The target was an acylphosphatase from Eubacteriales.

Target sequence: MIRKHVIVRGRVQGVGFRYITSSIASKYHVTGWVRNEYDGSVEIEVQGPEHRVEMFLNELGQGYRFARIDSMDVTEIPTINALKEQQFRIRH

Starting design, a 92-residue minibinder: DEEEEEEEYDELAEEAYREFAEEYADEMDESTVLKFRVDMVQDRFNYYLAKLYKMAKKKGNEESIKKVKDIFDENEKMFEKLMDIIDELAKQ

In silico complex, binder last:
């Protein structure tokens, strides 16, 4: 189990990017959340087995036709108790 | 180039949310559709709020930067209340 903090920068707000992120997270069975930030970036925390988190990040970075990703800053952060977070959710 | 990108954003944003709504319409009940559309409005608002943030930052206007961050926070609280109301009505 690993946990990553991700900041996605680019033209990524207003185009449904959070929903695509949630869909990819469901596909790879990872947990966490995604939210918009005041500066136009999208913030993600994602947790799961290392190979699944890597597959999630790889597919997310391949692109989404309505968004332009300019950068993704990925850092590892401490894991949380899996019982406290059992799904991937969009934060509003 | 910037003006052209802004025109494309508006069209891309509209198309993105239309396509997402069409793809998932059969899987959504009335309250879920409403929450999705309300979230779409917030997503678009956040995009333009981020533009204002960047404008204030470029001008070095710290007062406006703080005001934009405050508006972002208040907007999140407002939309949480809207989502709660939709959820409450959906249970009846």
């Amino acid at each position: 189990m690993i946990r990553k903090h991700v900041i996605v920068r680019g033209r990524v707000q207003g185009v449904g990017f959070r929903y695509i992120t949630s869909s990819i997270a469901s596909k790879y069975h990872v947990t966490g959340w995604v939210r918009n930030e005041y500066d136009g970036s999208v913030e993600i925390e994602v947790q799961g087995p290392e190979h699944r988190v890597e597959m999630f990040l790889n597919e997310l970075g391949q692109g989404y036709r309505f968004a332009r990703i300019d950068s993704m800053d990925v850092t590892e952060i401490p894991t949380i108790n899996a019982l406290k977070e059992q799904q991937f959710r969009i934060r509003h | 180039d910037e003006e052209e990108e802004e025109e494309e954003y508006d069209e891309l944003a509209e198309e993105a949310y239309r396509e997402f709504a069409e793809e998932y319409a059969d899987e959504m009940d009335e309250s879920t559709v409403l929450k999705f559309r309300v979230d779409m409005v917030q997503d678009r608002f956040n995009y333009y709020l981020a533009k204002l943030y960047k404008m204030a930052k470029k001008k070095g206007n710290e007062e406006s930067i703080k005001k934009v961050k405050d508006i972002f926070d208040e907007n999140e609280k407002m939309f949480e209340k809207l989502m709660d109301i939709i959820d409450e009505l959906a249970k009846q």

All structures and binding outcomes described here were predicted by computation, and none came from an assay.

The first trial, p.Ala13Leu + p.Asp39His + p.Lys69Arg + p.Phe72Tyr, was strongly disfavored by the calculation. The variant had no reliable pose, so only the original contacts could be read. Binder Asp39, on helix 2, had formed a salt bridge with target Arg18 and hydrogen bonds with target Tyr19 and His92. On helix 3, binder Lys69 and Phe72 had rested on target Tyr38, while Ala13 on helix 1 had grazed target Gly14 and Val15. Losing the Asp39 charge was one plausible cause among several, and the starting design was kept.

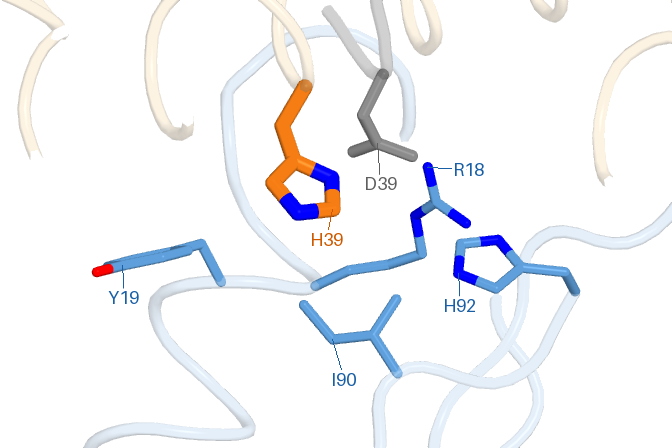
Binder p.Asp39His with target Arg18, Tyr19, Ile90 and His92, showing the old side chain in gray, the new one in orange and target residues in blue. Here and below, any dashes link polar atoms that lie close in one sampled model; the description keeps to bonds found in a majority of the models.

In the second trial, p.Leu12Val + p.Phe36Tyr left predicted affinity about the same and was not adopted. On binder helix 1, Val12 settled against target Arg11 and Phe66, which leucine had only brushed. On helix 2, binder Tyr36 lay against target Tyr19 as phenylalanine had, with no evident role for its hydroxyl.

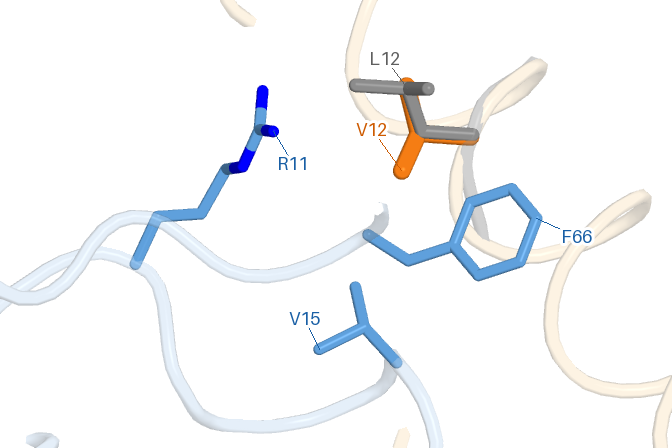
Binder p.Leu12Val with target Arg11, Val15 and Phe66.

The third trial, p.Phe20His + p.Asp43His, underperformed badly in silico and was dropped. No dependable complex emerged. Binder Phe20 had leaned on target Tyr19, and binder Asp43, on helix 2, had hydrogen-bonded to the backbone of target Gly14, Val15 and Gly16 and to Asn36, besides pairing with Arg18. A small carboxylate suits a loop lined with backbone amides beside an arginine. A bulkier, mostly neutral imidazole probably could not replace it, though the substitution at position 20 may also have contributed.

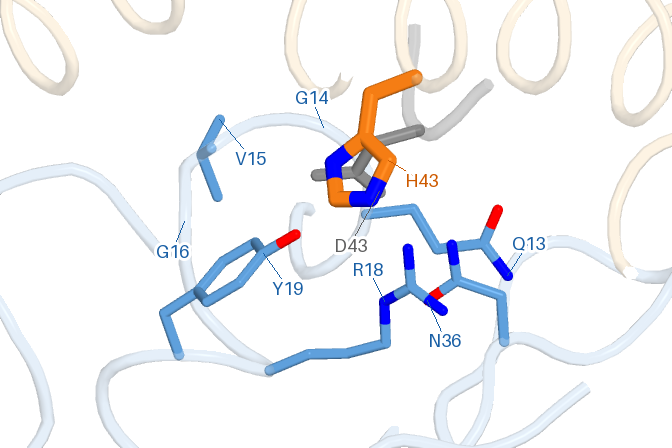
Binder p.Asp43His with the target loop from Gln13 to Gly16 and with Arg18, Tyr19 and Asn36.

Predicted affinity decreased sharply in the fourth trial, p.Lys69Glu, which was also dropped. Binder Lys69 had lain against target Tyr38, and with glutamate the binder could not be placed reliably. Because target Glu37 and Asp39 flank that tyrosine, an added negative charge may have been repelled. A shorter side chain may also have covered the ring less well.

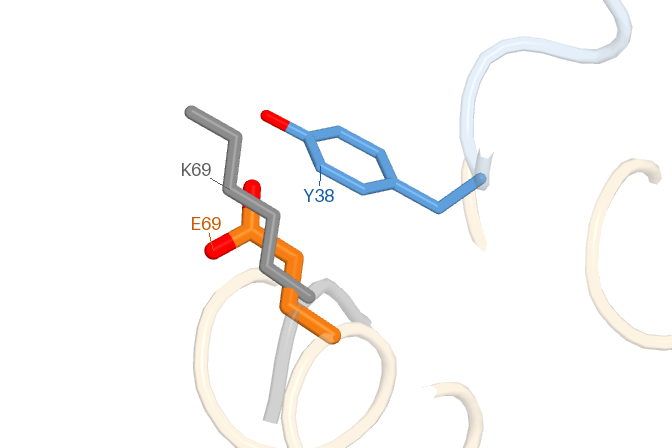
Binder p.Lys69Glu with target Tyr38.

For the fifth trial, p.Phe72Leu + p.Glu76Phe, the predicted effect was strongly negative, and neither helix 3 substitution was kept. Binder Phe72 had spanned target Asn36, Glu37 and Tyr38, whereas leucine reached only Tyr38. Binder Phe76 retained glutamate's contact with target His92 and added Arg35. Elsewhere, binder Leu12 met target Arg11, but binder Tyr47 no longer rested on target Gln13. The lost coverage by a flat ring at position 72 may have outweighed the gains.

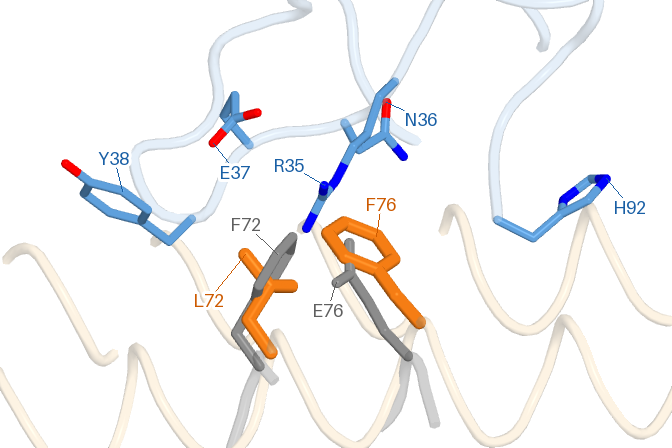
Binder p.Phe72Leu + p.Glu76Phe with target Arg35, Asn36, Glu37, Tyr38 and His92.

The sixth trial, p.Glu15Tyr, made no appreciable difference to the prediction and was not retained. Binder Glu15, on helix 1, had formed a salt bridge with target Arg65 and touched Phe66. Tyrosine kept only the Phe66 contact, suggesting that the bridge was dispensable or that the ring made up for it.

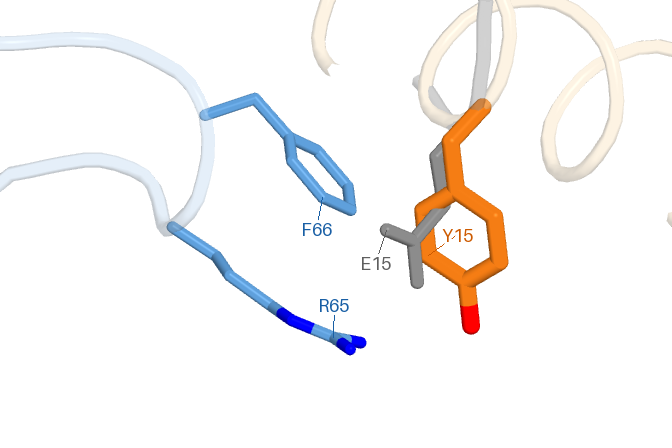
Binder p.Glu15Tyr with target Arg65 and Phe66.

The calculation disfavored the seventh trial, p.Leu12Phe + p.Tyr17Lys + p.Leu49Ile + p.Phe72Tyr, so the starting design stood. Binder Phe12 rested on target Arg11 and Phe66, binder Tyr72 gained a hydrogen bond to the backbone of target Asn36, and binder Ile49, like leucine, scarcely reached target Tyr38. However, binder Tyr17 had covered the target loop from Gly14 to Gly16, and lysine found no stable partner. Although binder Met40 now touched target Gly16, binder Asp39 lost its hydrogen bonds to target Tyr19 and His92. Uncovering the loop may have been costly, but that substitution was not isolated.

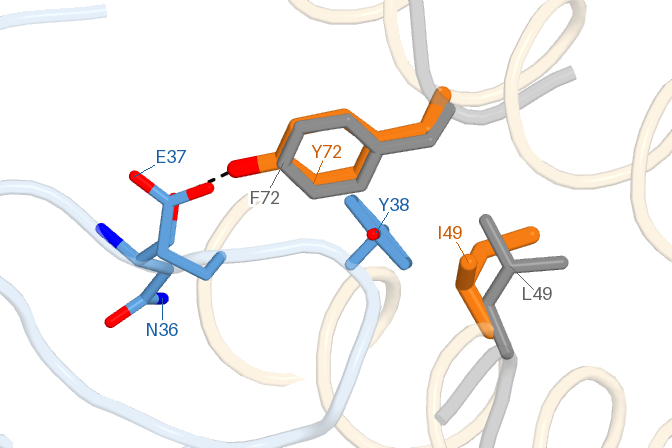
Binder p.Leu49Ile + p.Phe72Tyr with target Asn36, Glu37 and Tyr38.

In the eighth trial, p.Glu5Arg + p.Ala13Asn + p.Asp39Ser + p.Lys54Arg had a large negative predicted effect and was discarded. It gave no trustworthy pose. The variant removed the acids behind the salt bridges from binder Glu5 to target Arg68 and from binder Asp39 to target Arg18, while binder Ala13 and Lys54 had made only glancing contacts. As in the first trial, suspicion fell on positions 13 and 39, without proof for either.

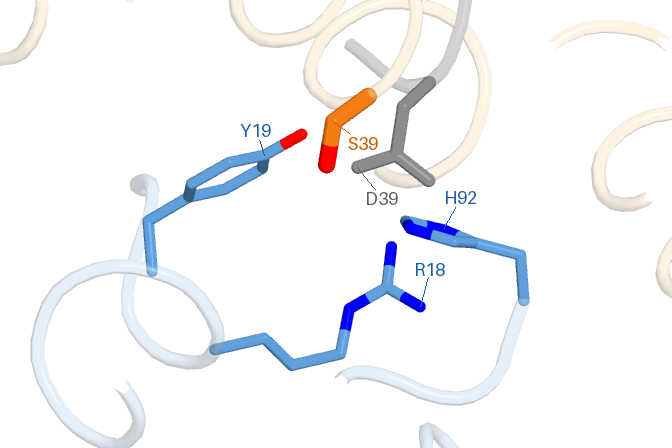
Binder p.Asp39Ser with target Arg18, Tyr19 and His92.

The ninth trial, p.Glu19Trp + p.Phe36Met, underperformed in silico and was set aside. On binder helix 1, Trp19 gave up glutamate's salt bridge with target Arg65 and spread over target Ile20, Tyr64 and Phe66. Binder Met36 still met target Tyr19. Further away, binder Asp43 lost its hydrogen bonds to the backbone of target Val15 and Gly16, and binder Tyr47 lost its bond to target Gln13. The bulky indole may have nudged the binder off that loop.

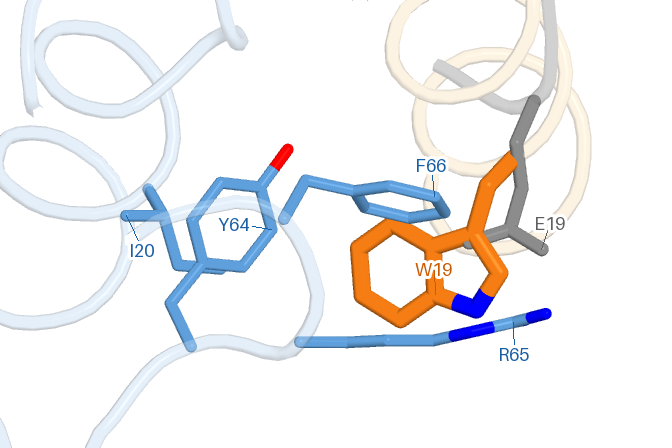
Binder p.Glu19Trp with target Ile20, Tyr64, Arg65 and Phe66.

Predicted affinity held roughly steady in the tenth trial, p.Tyr17Trp, which was not carried forward. Tyrosine had lain over target Gly14, Val15 and Gly16. Tryptophan hydrogen-bonded to the Gly14 backbone and rested on target Gly16 and Tyr19, while binder Asp39 lost its packing against target His92. Either ring appeared adequate to cover the glycine-rich loop.

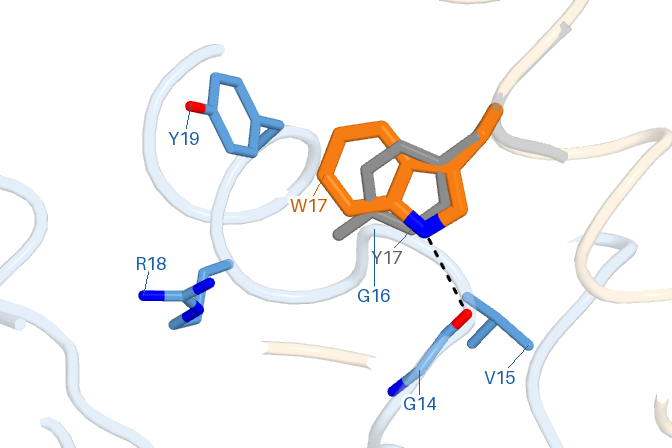
Binder p.Tyr17Trp with target Gly14, Val15, Gly16, Arg18 and Tyr19.

The eleventh trial, p.Leu12Arg, was essentially neutral in the calculation and was not kept. Where leucine had made little contact, binder Arg12 lay on target Phe66 and hydrogen-bonded to the backbone of target Arg65. It also brought its positive charge near target Arg11, which may have canceled the benefit.

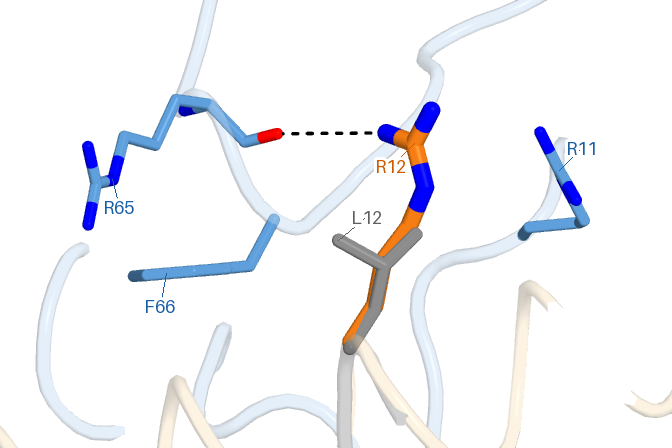
Binder p.Leu12Arg with target Arg11, Arg65 and Phe66.

With p.Tyr53Arg + p.Lys69Leu, the twelfth trial, predicted affinity decreased steeply, and the starting design remained. No credible pose was found. Binder Tyr53, on helix 2, had covered target Tyr38 and Asp39, and binder Lys69 had also met Tyr38. Changing both may have dismantled the seat for that ring. Arginine, glutamate and leucine at position 69 had now all appeared in disfavored variants, though only glutamate had been tried alone.

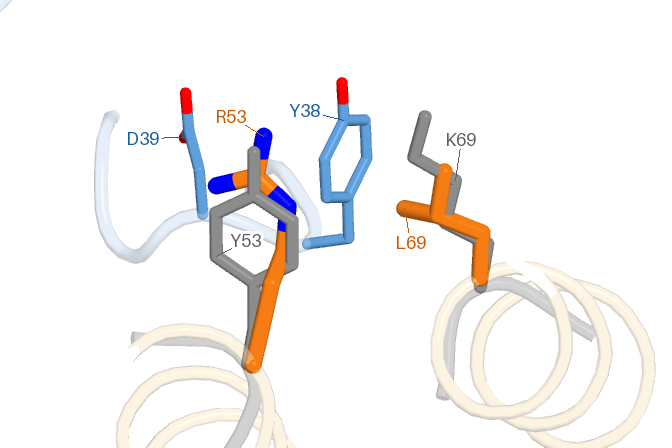
Binder p.Tyr53Arg + p.Lys69Leu, laid onto the earlier design's pose, with target Tyr38 and Asp39.

The thirteenth trial, p.Gln42Glu + p.Asp43Asn, was heavily disfavored by the calculation and was abandoned. Again the pose was unresolved. Binder Gln42 had only skimmed target His92, so Asp43 was the likelier cause. Asparagine has nearly the same shape but lacks the charge that suits target Arg18 and the loop's amides. Together with the histidine variant, this suggested a need for the carboxylate, for which an acid next door did not compensate.

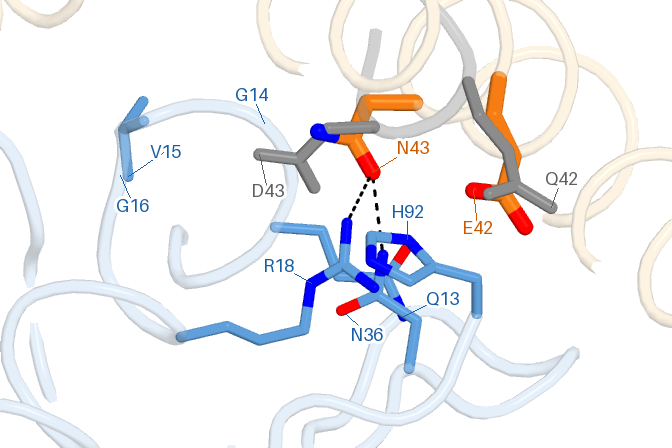
Binder p.Gln42Glu + p.Asp43Asn with the target loop from Gln13 to Gly16 and with Arg18, Asn36 and His92.

In the fourteenth trial, p.Glu15Leu + p.Phe36Tyr performed on a par with the best design so far and did not replace it. Binder Leu15 kept the contact with target Phe66 while forfeiting the bridge to Arg65, and binder Tyr36 again rested on target Tyr19. Position 15 thus seemed to need neither a charge nor a ring.

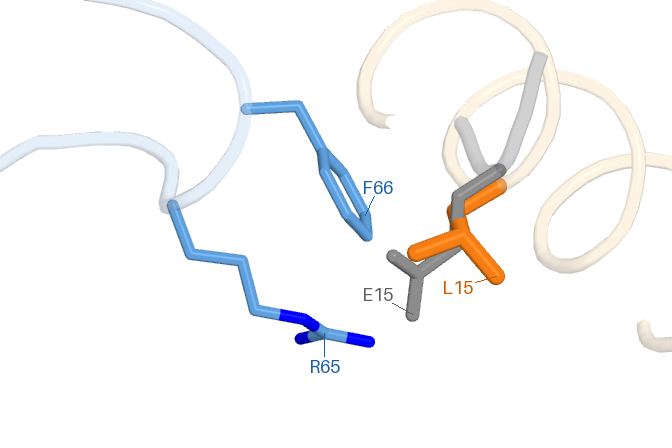
Binder p.Glu15Leu with target Arg65 and Phe66.

The predicted effect of the fifteenth trial, p.Ala16Val + p.Phe72Met, was strongly negative, and both substitutions were dropped. The binder could not be positioned with confidence. Its Ala16, on helix 1, had nestled against target Val15 and Phe66, where a branched side chain may not have fitted. Methionine also removed the ring that had spanned target Asn36 to Tyr38, so either change could have been responsible.

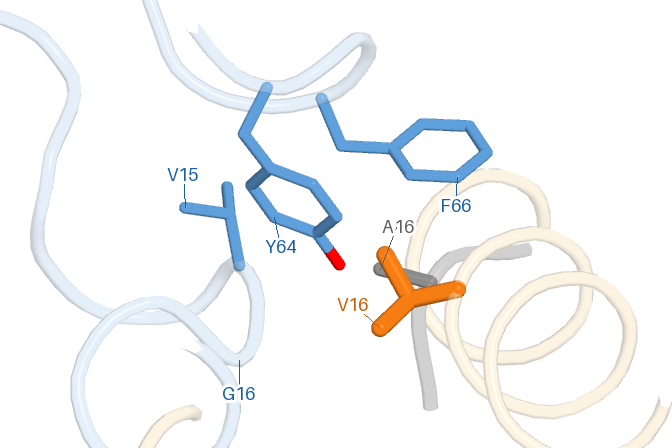
Binder p.Ala16Val with target Val15, Gly16, Tyr64 and Phe66.

The sixteenth trial, p.Phe20Ile, increased predicted affinity and became the best design so far. On binder helix 1, phenylalanine had rested on target Tyr19 alone, whereas isoleucine also reached target Gly16. Binder Asp39 lost its packing against target His92, evidently at a tolerable cost. A compact, branched hydrophobe probably fitted the space between the loop and the tyrosine better than a ring did.

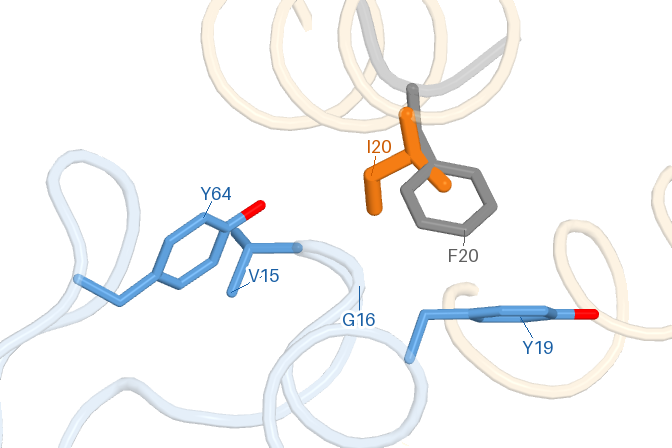
Binder p.Phe20Ile with target Val15, Gly16, Tyr19 and Tyr64.

Built on that design, the seventeenth trial, p.Glu6Phe + p.Tyr47His, was favored by the calculation, and both substitutions were carried forward. Binder position 6, on helix 1, had no lasting target contact before or after. On helix 2, His47 preserved tyrosine's packing and backbone hydrogen bond with target Gln13. The contacts did not explain the gain, and neither substitution could be credited alone.

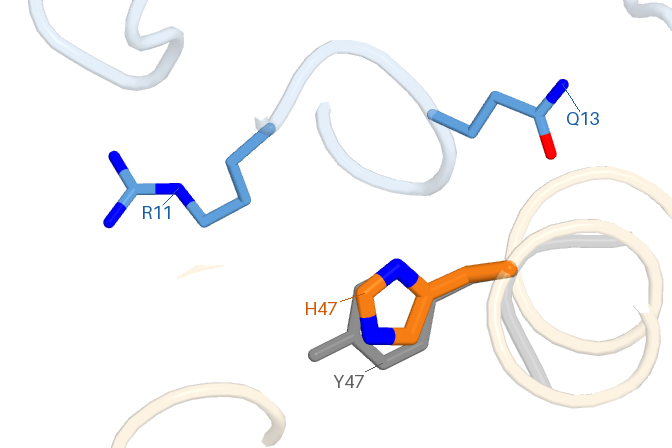
Binder p.Tyr47His with target Arg11 and Gln13.

The eighteenth trial, p.Leu12Ile + p.Phe72His, brought no clear change in predicted affinity and was not adopted. Binder Ile12 added target Arg11 to leucine's contact with Phe66. Binder His72 stayed against target Glu37 and Tyr38 and replaced packing on target Asn36 with a hydrogen bond to its backbone. A smaller, polar ring therefore seemed acceptable there.

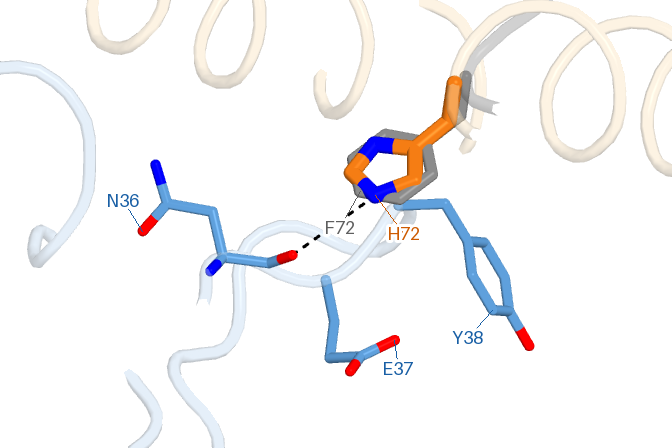
Binder p.Phe72His with target Asn36, Glu37 and Tyr38.

In the nineteenth trial, p.Thr32Glu + p.Phe36Leu + p.Phe72His + p.Glu76Ser outperformed the best design so far in silico and replaced it. Binder position 32 stayed clear of the target, Leu36 kept the contact with target Tyr19, and His72 again bonded to the backbone of target Asn36. Binder Ser76 exchanged glutamate's packing on target His92 for a hydrogen bond to its backbone. Elsewhere, binder Tyr24 gained a hydrogen bond to target Ser23, and binder Gln42 bonded to target Arg18 and rested on His92, while binder Tyr17 and Asp39 lost contact with target Tyr19. The smaller side chains may have let the helices reseat, but no single substitution could claim the gain.

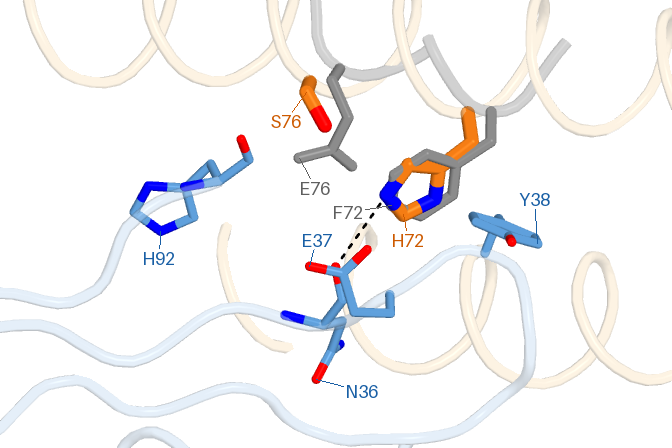
Binder p.Phe72His + p.Glu76Ser with target Asn36, Glu37, Tyr38 and His92.

That variant was the best overall, with predicted binding far better than at the start and a confidently modelled interface. It carried p.Glu6Phe + p.Phe20Ile + p.Thr32Glu + p.Phe36Leu + p.Tyr47His + p.Phe72His + p.Glu76Ser.

Final design: DEEEEFEEYDELAEEAYREIAEEYADEMDESEVLKLRVDMVQDRFNHYLAKLYKMAKKKGNEESIKKVKDIHDENSKMFEKLMDIIDELAKQ

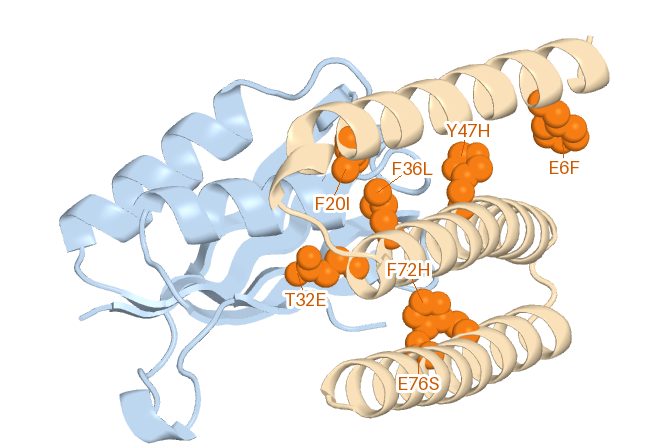
The whole final complex, with the target in pale blue, the binder in pale orange and the side chains that differ from the start as orange spheres.

For this target, the predictions favored an acidic core on binder helix 2, with Asp43 bonded to the target backbone from Gly14 to Gly16 and Asp39 paired with target Arg18. Around that core, they favored a small residue at binder position 16, an aromatic at 17, isoleucine at 20 and histidine at 47 against target Gln13. Of these, the evidence for isoleucine was the most direct, since it was an improvement on its own.

At target Tyr38, the favored designs kept binder Tyr53 and Lys69 and had phenylalanine or histidine at 72. Tyrosine at 72 made the same hydrogen bond as histidine but appeared only in disfavored combinations. In the final model, binder Gln42, Ser76, Phe79, Glu80 and Met83 gathered around the target's terminal His92, and Glu80 also paired with target Arg89. Binder positions 12, 15 and 36 were permissive, provided, it seemed, that they offered some nonpolar surface to target Phe66 or Tyr19.

The calculations argued most clearly against glutamate at binder position 69. With less certainty, because these changes came in combinations, they also argued against removing the charge at 39 or 43, replacing the rings at 17, 53 or 72 with flexible side chains, and adding bulk at 13, 16 or 19.